User: A lysine in a loop, ringed by an antibody's light chain, marks this site on a polymer-forming cytoskeletal protein from Alphaproteobacteria.

Target: MKPVSHTNRLNVGKNVKLKGGVITCDILSVEGKIEASLPSASEIEIGSGGYFKGKAKVTNADISGDFEGELQVKDVLTIRKGGVVSGTVRYGKIVIESGGKISGDMQSFDSMESGR

Starting antibody Fv: VH: QVQLTESGPGLVAPSQSLSITCTVSGFSLTSYRVHWVRQPPGKGLEWLVVIWGDGTTDYNSALKSRLSISKDNSKSQVFLKMNSLQTDDTAMYYCARGREMDYWGQGTTLTVSS VL: DIELTQSPATLSVTPGDSVSLSCRASQSVKNGVHWYQQKSHESPRLLIKYASTLQSGIPSRFSGSGSGTDFTLSINSVETEDFGMYFCQQDFSFEDTFGGGTKLEIK

In silico complex, binder last:
């Protein structure tokens, strides 16, 4: 018997450039440069040197490179050292590591602190 | 004390529109999302739509063309509209608070019949 | 969207029995599953949140387990007030979904 793991993963390699289109996958990992729409995914990972421009609607995001555009993160947006997120950003929870940056129109979906 | 209360028309003819209101107390609509969930008689729960604290909305994709949600934060009210009603839209309609839906209203019955 | 499949559809038991209810997701939802009880003519009541955390005020005979795609609600020594419908719900994706429910009924 062998375990079966089902995860639709798209990896955009370091020297790859993609422009246009709609991406359907569970995990998008970006080391290259992509301009696209990701209307629904479990995760987006942008590696150091990676670049995503467009719209992304994901449950979790892990950003070490650059994101530009519209980003909705239902649960946790993590911006690592060197990561830059700009544009319109909505999140459940945000974690910004030292050296990470976010700018533009940003707000949590709900006020996690108001129920205290 | 957290409370949600639904109010609606009760009986509506086919092809008309539903408007129902969820009135909340004990929490701020900017702090918590509110969901609408319906339950046809003798059947399970069907999630319809959410409005988040910041005003963002997400819809059940099968019903999105017929649904609209809005709110008035200052009046503590959330509004659901559903167009082109059919008899299979007959159900109990609930509003519920939060990510894990820890508080529910008592529900309001909608009957779609001529 | 993410489908949740609950099994069995109906579970007939005698008070005092211990039971387990299954909820399976079509893809991983990590721990983003909540369980609700609905008694006849009542609104749903939250029992378990985030797969395994017991909601305040819920008796300790209820417990939840699982992660990823497979989730279980357990009731240790069913009491007469426990009969009714049980629903799982996921909130991992932007579009929330409920399972079809399990009816717990007296034999």
């Amino acid at each position: 018997m062998k375990p079966v793991s089902h995860t639709n993963r798209l990896n955009v390699g370091k020297n790859v450039k993609l422009k246009g289109g709609v991406i359907t996958c569970d995990i998008l990992s970006v080391e290259g440069k992509i301009e696209a729409s990701l209307p629904s995914a479990s995760e987006i990972e942008i590696g150091s040197g990676g670049y995503f421009k467009g719209k992304a609607k994901v449950t979790n995001a892990d950003i070490s490179g650059d994101f530009e555009g519209e980003l909705q993160v239902k649960d946790v947006l993590t911006i690592r050292k060197g990561g830059v997120v700009s544009g319109t950003v909505r999140y459940g929870k945000i974690v910004i590591e030292s050296g990470g940056k976010i700018s533009g129109d940003m707000q949590s979906f709900d006020s996690m602190e108001s129920g205290r | 004390q957290v409370q949600l209360t639904e109010s609606g028309p009760g009986l509506v003819a086919p092809s008309q529109s539903l408007s129902i209101t969820c009135t909340v107390s004990g929490f701020s609509l900017t702090s918590y999302r509110v969901h609408w969930v319906r339950q046809p008689p003798g059947k399970g729960l069907e999630w319809l739509v959410v409005i988040w604290g910041d005003g963002t909305t997400d819809y059940n994709s099968a019903l999105k063309s017929r649904l609209s949600i809005s709110k008035d934060n200052s009046k503590s009210q959330v509004f659901l509209k559903m167009n082109s009603l059919q008899t299979d839209d007959t159900a109990m309609y609930y509003c519920a608070r939060g990510r894990e839906m820890d508080y529910w209203g008592q529900g309001t019955t909608l009957t779609v019949s001529s | 969207d993410i489908e949740l499949t609950q099994s069995p559809a109906t579970l007939s038991v005698t008070p005092g029995d211990s039971v387990s209810l299954s909820c399976r997701a079509s893809q991983s939802v990590k721990n983003g599953v909540h369980w609700y009880q609905q008694k006849s003519h009542e609104s749903p009541r939250l029992l378990i949140k985030y797969a395994s955390t017991l909601q305040s005020g819920i008796p300790s005979r209820f417990s939840g387990s699982g992660s990823g795609t497979d989730f279980t609600l357990s009731i240790n020594s069913v009491e007469t007030e426990d009969f009714g419908m049980y629903f799982c719900q996921q909130d991992f994706s932007f579009e929330d979904t409920f399972g079809g429910g399990t009816k717990l009924e007296i034999k």

How should I read the comparisons?

Model: Every structure and outcome is computed, with each effect drawn from comparing modelled interfaces, and nothing is measured. Numbering runs sequentially along each chain. Antibody residues are marked heavy or light, and the rest, including that lysine, Lys74, are the target's.

User: Heavy Asp54 forms a salt bridge with Arg90 and meets Phe109 through packing and a backbone hydrogen bond. Tighter or looser binding after heavy D54M?

Model: Tighter, by prediction, so the replacement stays. Methionine keeps the backbone bond and lies against Arg90, Gln107 and Phe109, though heavy Thr56 loses touch with Phe109. Covering this patch with a flexible, nonpolar side chain seems worth more than the salt bridge.

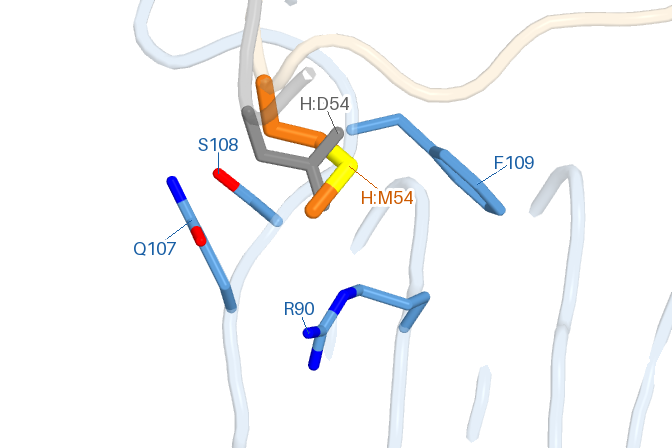
Heavy D54M near Arg90, Gln107 and Phe109, with the old side chain gray, the new one orange and target residues blue. The close-ups each come from a single predicted structure, whose polar contacts are dashed; the text goes by what most predictions agree on, which may be fewer bonds.

User: Heavy Ser31 hydrogen-bonds to Ser111 and the Met112 backbone, and both it and heavy Tyr32 rest on Met112. What is the expected binding outcome of heavy S31K/Y32R?

Model: Probably improved binding, and both replacements carry forward. Heavy Lys31 pairs its backbone with Ser111 and Met112. Heavy Arg32 touches Met112 and Arg116 and hydrogen-bonds to the backbone of Gly115 and Arg116. A fuller hold on the target's tail may explain the gain, but neither replacement can be credited alone.

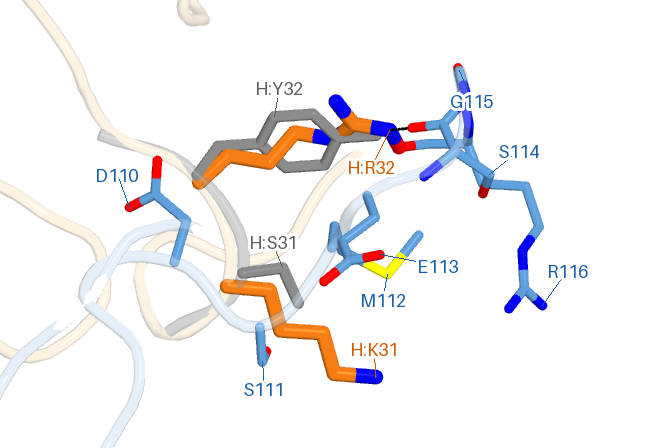
Heavy S31K/Y32R beside the target stretch from Asp110 to Arg116.

User: Heavy Gly53 uses its backbone to hydrogen-bond with Phe109 and Asp110. How does heavy G53L stack up against the best design so far?

Model: Far behind it in the predictions, with no reliable bound arrangement emerging. Glycine presumably lets the backbones approach closely, leaving no room for leucine.

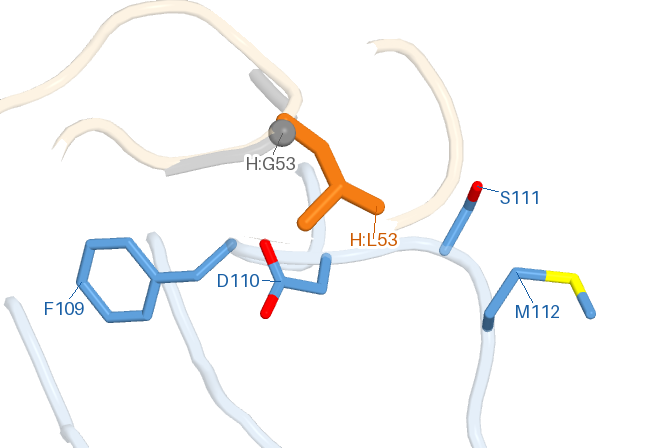
Heavy G53L overlaid on the earlier design's pose, near Phe109 and Asp110.

User: The backbone of light Asp91 hydrogen-bonds to Lys74. Tighter or looser after light D91N?

Model: Looser, the modelling says. That bond survives, while heavy Arg99 gives up its salt bridge with Asp75 and touches Glu113. Removing a negative charge near Lys74 may also cost some attraction.

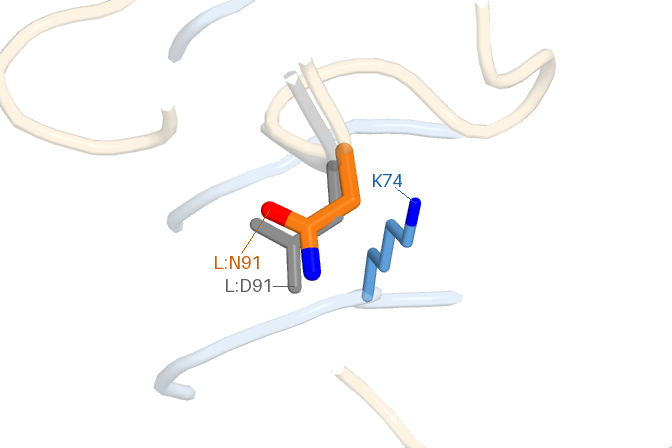
Light D91N beside Lys74.

User: Light Phe94 nestles among Lys57, Val58, Gln72, Lys74 and Phe109. What should I expect from light F94V?

Model: Probably much diminished binding, as the complex cannot be modelled with confidence. Valine is nonpolar too, but likely too short to span the surface that the ring covers.

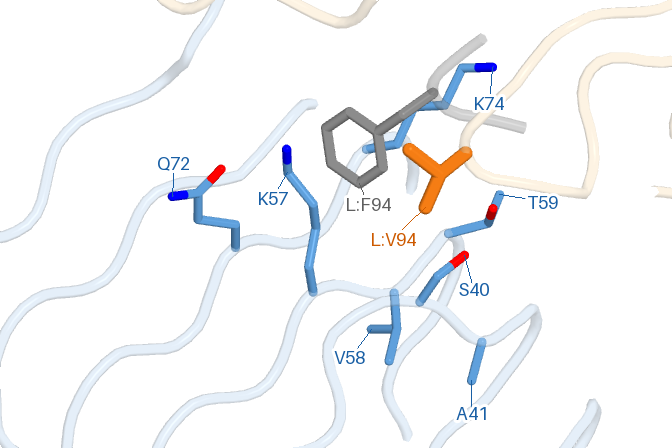
Light F94V with Lys57, Val58, Gln72 and Lys74.

User: Heavy Met54 lies against Arg90, Gln107 and Phe109. Where does heavy M54D stand against the best design so far?

Model: Behind it, as computed. The Arg90 salt bridge returns, as does heavy Thr56's contact with Phe109, but the packing against Arg90 and Gln107 goes. The reversal supports the idea that coverage matters more than charge pairing here.

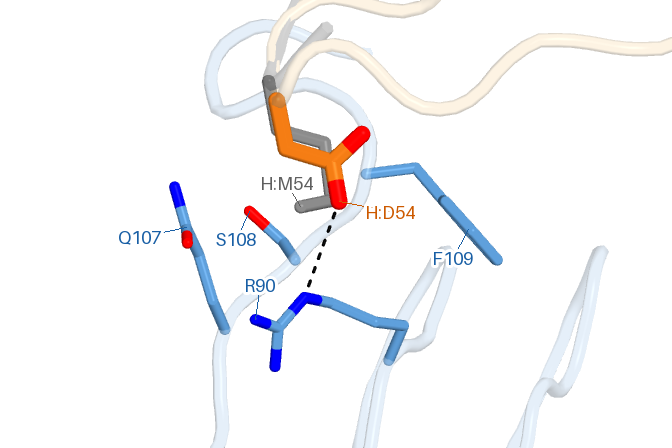
Heavy M54D near Arg90, Gln107 and Phe109.

User: The ring of light Phe94 has both Lys57 and Lys74 as neighbours. Tighter or looser with light F94D?

Model: Predicted to be much looser, with no dependable placement on the target. Aspartate might seem to suit lysines, but this spot probably calls for a broad nonpolar face against their carbon chains, Val58 and Phe109.

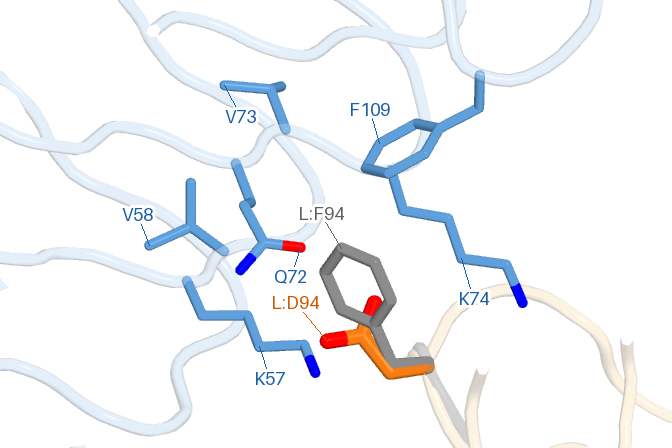
Light F94D superimposed on the earlier design's pose, among Lys57, Val58, Lys74 and Phe109.

User: Light Ser93 donates or accepts a backbone hydrogen bond with Lys74. What is the expected outcome of light S93G?

Model: Probably a large loss of binding. The bond remains, but neighbouring light Phe94 parts from Phe109, which heavy Thr56 now touches. Glycine may make the loop too flexible to hold the ring in place.

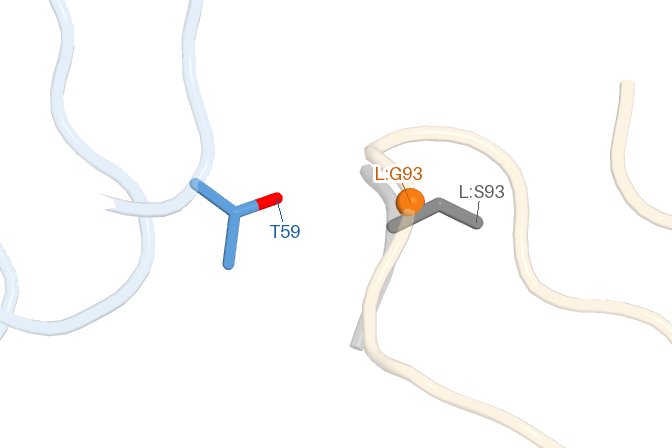
Light S93G near Thr59.

User: Back at light Phe94, between Val58, Lys74 and Phe109, how does light F94Y compare with the best design so far?

Model: It falls behind in the predictions. Tyrosine still packs against Lys57, Val58 and Lys74, and hydrogen-bonds to the backbone of Val58, Gln72 and Lys74. Heavy Arg32 and heavy Asp102 also gain bonds to the tail. Yet packing with Gln72 and Phe109 disappears, suggesting that the hydroxyl shifts the ring from its better seat.

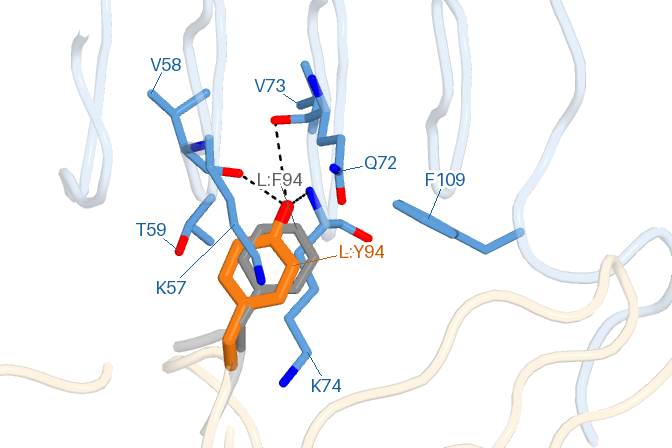
Light F94Y among Lys57, Val58, Gln72, Lys74 and Phe109.

User: Light Ser93 meets Lys74 through its backbone. Tighter or looser after light S93P?

Model: Far looser, by prediction, and no convincing complex forms. Proline restricts the backbone and lacks an amide hydrogen. Taken with the glycine result, this suggests the loop needs a particular shape that serine supports.

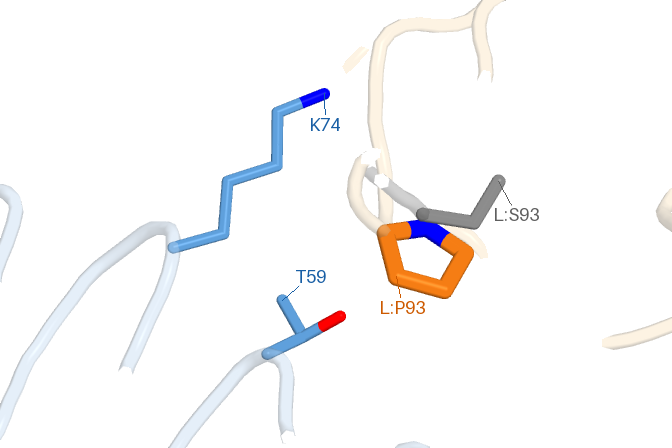
Light S93P laid over the earlier design's pose, near Thr59 and Lys74.

User: Light Phe92 rests on Ser42 and Thr59, with a backbone hydrogen bond to Thr59. What binding is expected from light F92D?

Model: Probably greatly diminished binding. Aspartate keeps the Thr59 contacts and hydrogen-bonds to Ser42, as light Lys30 now does, while light Arg24 touches Pro3. These additions apparently cannot replace the ring's cover, even over polar residues.

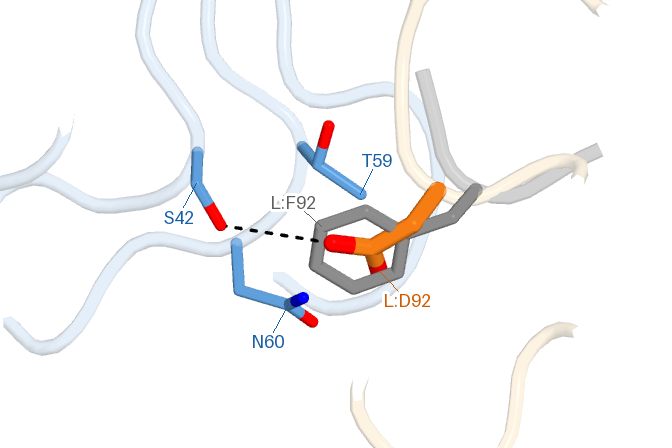
Light F92D beside Ser42, Thr59 and Asn60.

User: Heavy Arg33 meets Asp110 through a salt bridge, packing and a backbone hydrogen bond, and sits close to Lys74. How does heavy R33N stack up?

Model: Ahead in the predictions, making it the best design so far. Asparagine keeps the packing and backbone bond and adds a side-chain hydrogen bond to Asp110. Removing a positive charge beside Lys74 likely relieves repulsion. Heavy Arg99 now packs against Lys74 and bonds to its backbone, although that brings its own charge close.

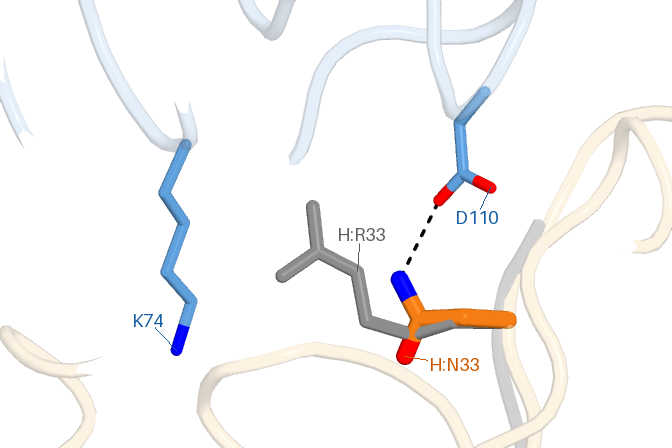
Heavy R33N with Lys74 and Asp110.

User: Light Asp96 forms a salt bridge with Lys74. Tighter or looser after light D96E?

Model: Tighter, as modelled, and the replacement is kept. The bridge persists, perhaps with better geometry from glutamate's longer reach. Light Tyr50 gains contact with Gly115, and heavy Arg99 loses both its charge conflict with Lys74 and its salt bridge with Asp75, so that bridge looks dispensable.

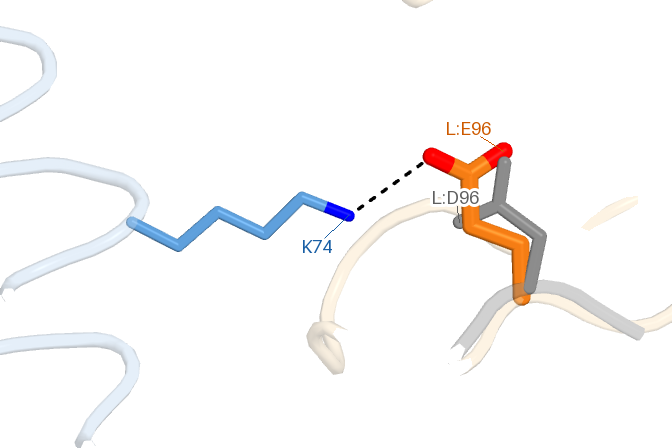
Light D96E beside Lys74.

User: Light Gly32 only grazes Arg116. What is the expected outcome of light G32W?

Model: Probably much weaker binding. Tryptophan reaches Asp75, but heavy Lys31 loses its backbone bond to Ser111 and heavy Arg99 its bond to the Lys74 backbone. The bulky ring may nudge the target out of position.

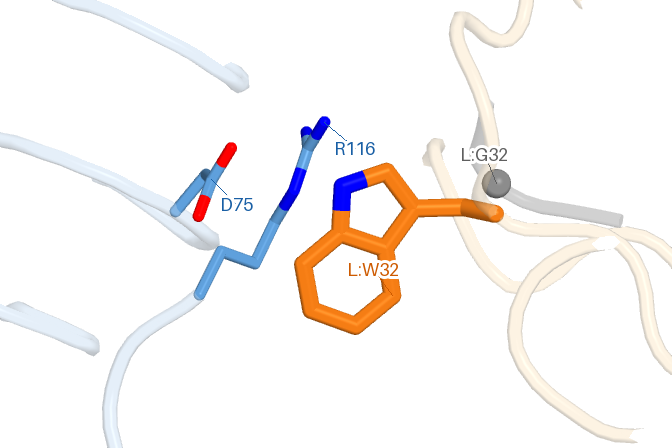
Light G32W near Asp75 and Arg116.

User: Heavy Asn33 touches Asp110 and hydrogen-bonds to it through side chain and backbone. How does heavy N33D fare against the best design so far?

Model: It is predicted to trail far behind. Packing and the backbone bond remain, but the side-chain bond gives way to neighbouring negative charges. With Lys74 and Asp110 both nearby, either charge seems to meet repulsion here, which a neutral amide avoids.

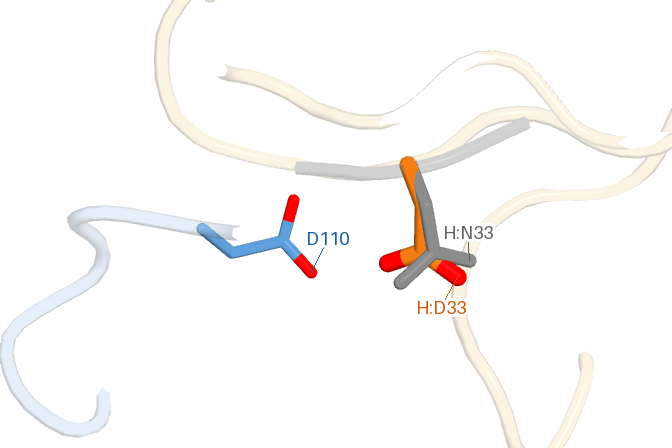
Heavy N33D beside Asp110.

User: Heavy Arg99 leans on Lys74 and hydrogen-bonds to its backbone. Tighter or looser after heavy R99H?

Model: Looser, in the computed comparison. Histidine hardly reaches Lys74, and the backbone bonds from heavy Lys31 to Ser111 and heavy Asn33 to Asp110 vanish. Heavy Trp52 picks up Asp110 and light Tyr50 bonds to the Gly115 backbone, but these seem not to make up for arginine's reach.

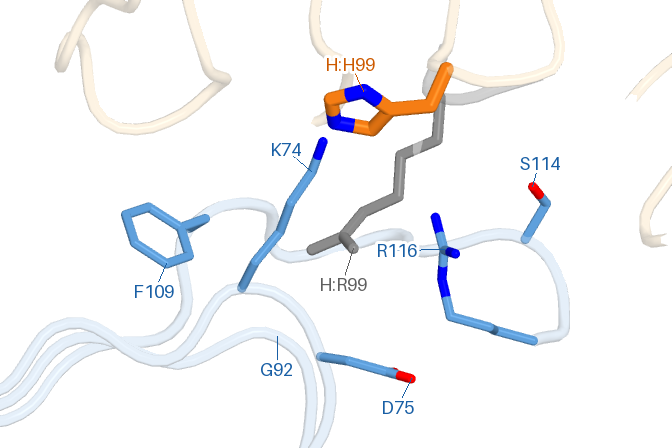
Heavy R99H with Lys74, Asp75 and Arg116.

User: Which design comes out best overall?

Model: The one combining heavy S31K/Y32R/R33N/D54M with light D96E. Its predicted binding is far better than that of the start, and its interface is modelled with confidence.

Final sequence: VH: QVQLTESGPGLVAPSQSLSITCTVSGFSLTKRNVHWVRQPPGKGLEWLVVIWGMGTTDYNSALKSRLSISKDNSKSQVFLKMNSLQTDDTAMYYCARGREMDYWGQGTTLTVSS VL: DIELTQSPATLSVTPGDSVSLSCRASQSVKNGVHWYQQKSHESPRLLIKYASTLQSGIPSRFSGSGSGTDFTLSINSVETEDFGMYFCQQDFSFEETFGGGTKLEIK

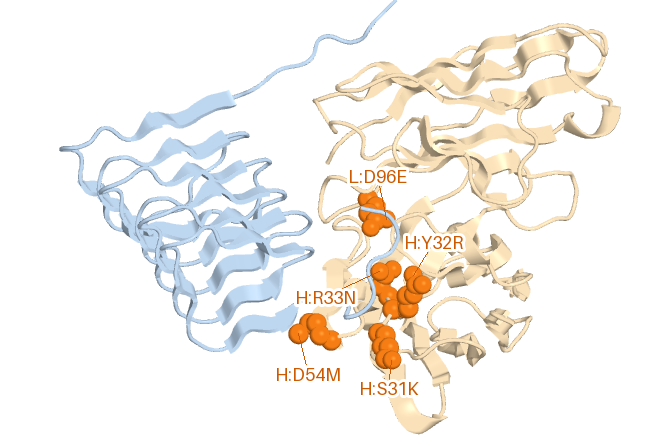
The final complex, with the target pale blue, the binder pale orange and side chains that differ from the start as orange spheres.

User: So what does this target want from a binder?

Model: The predictions favor surrounding Lys74, with a salt bridge from light Glu96, backbone bonds from light Asp91 and light Ser93, and the long side chain of heavy Arg99. They also favor phenylalanine at light 92, over Ser42 and Thr59, and at light 94, between Val58, Lys74 and Phe109. Heavy Asp58 and light Lys30 pair with Lys57 and Glu43, though their worth is untested.

Along the stretch from Phe109 to Met112, the modelled preference is for close backbone pairing, with glycine at heavy 53, nonpolar methionine at heavy 54, neutral asparagine at heavy 33, and lysine and arginine together at heavy 31 and 32.

The predictions discourage bulk at heavy 53 or light 32, charge at heavy 33, glycine or proline at light 93, neutralizing light Asp91 and shortening heavy Arg99. They also argue against trading the nonpolar packing at heavy 54, light 92 or light 94 for polar contacts, even when a new hydrogen bond or salt bridge results.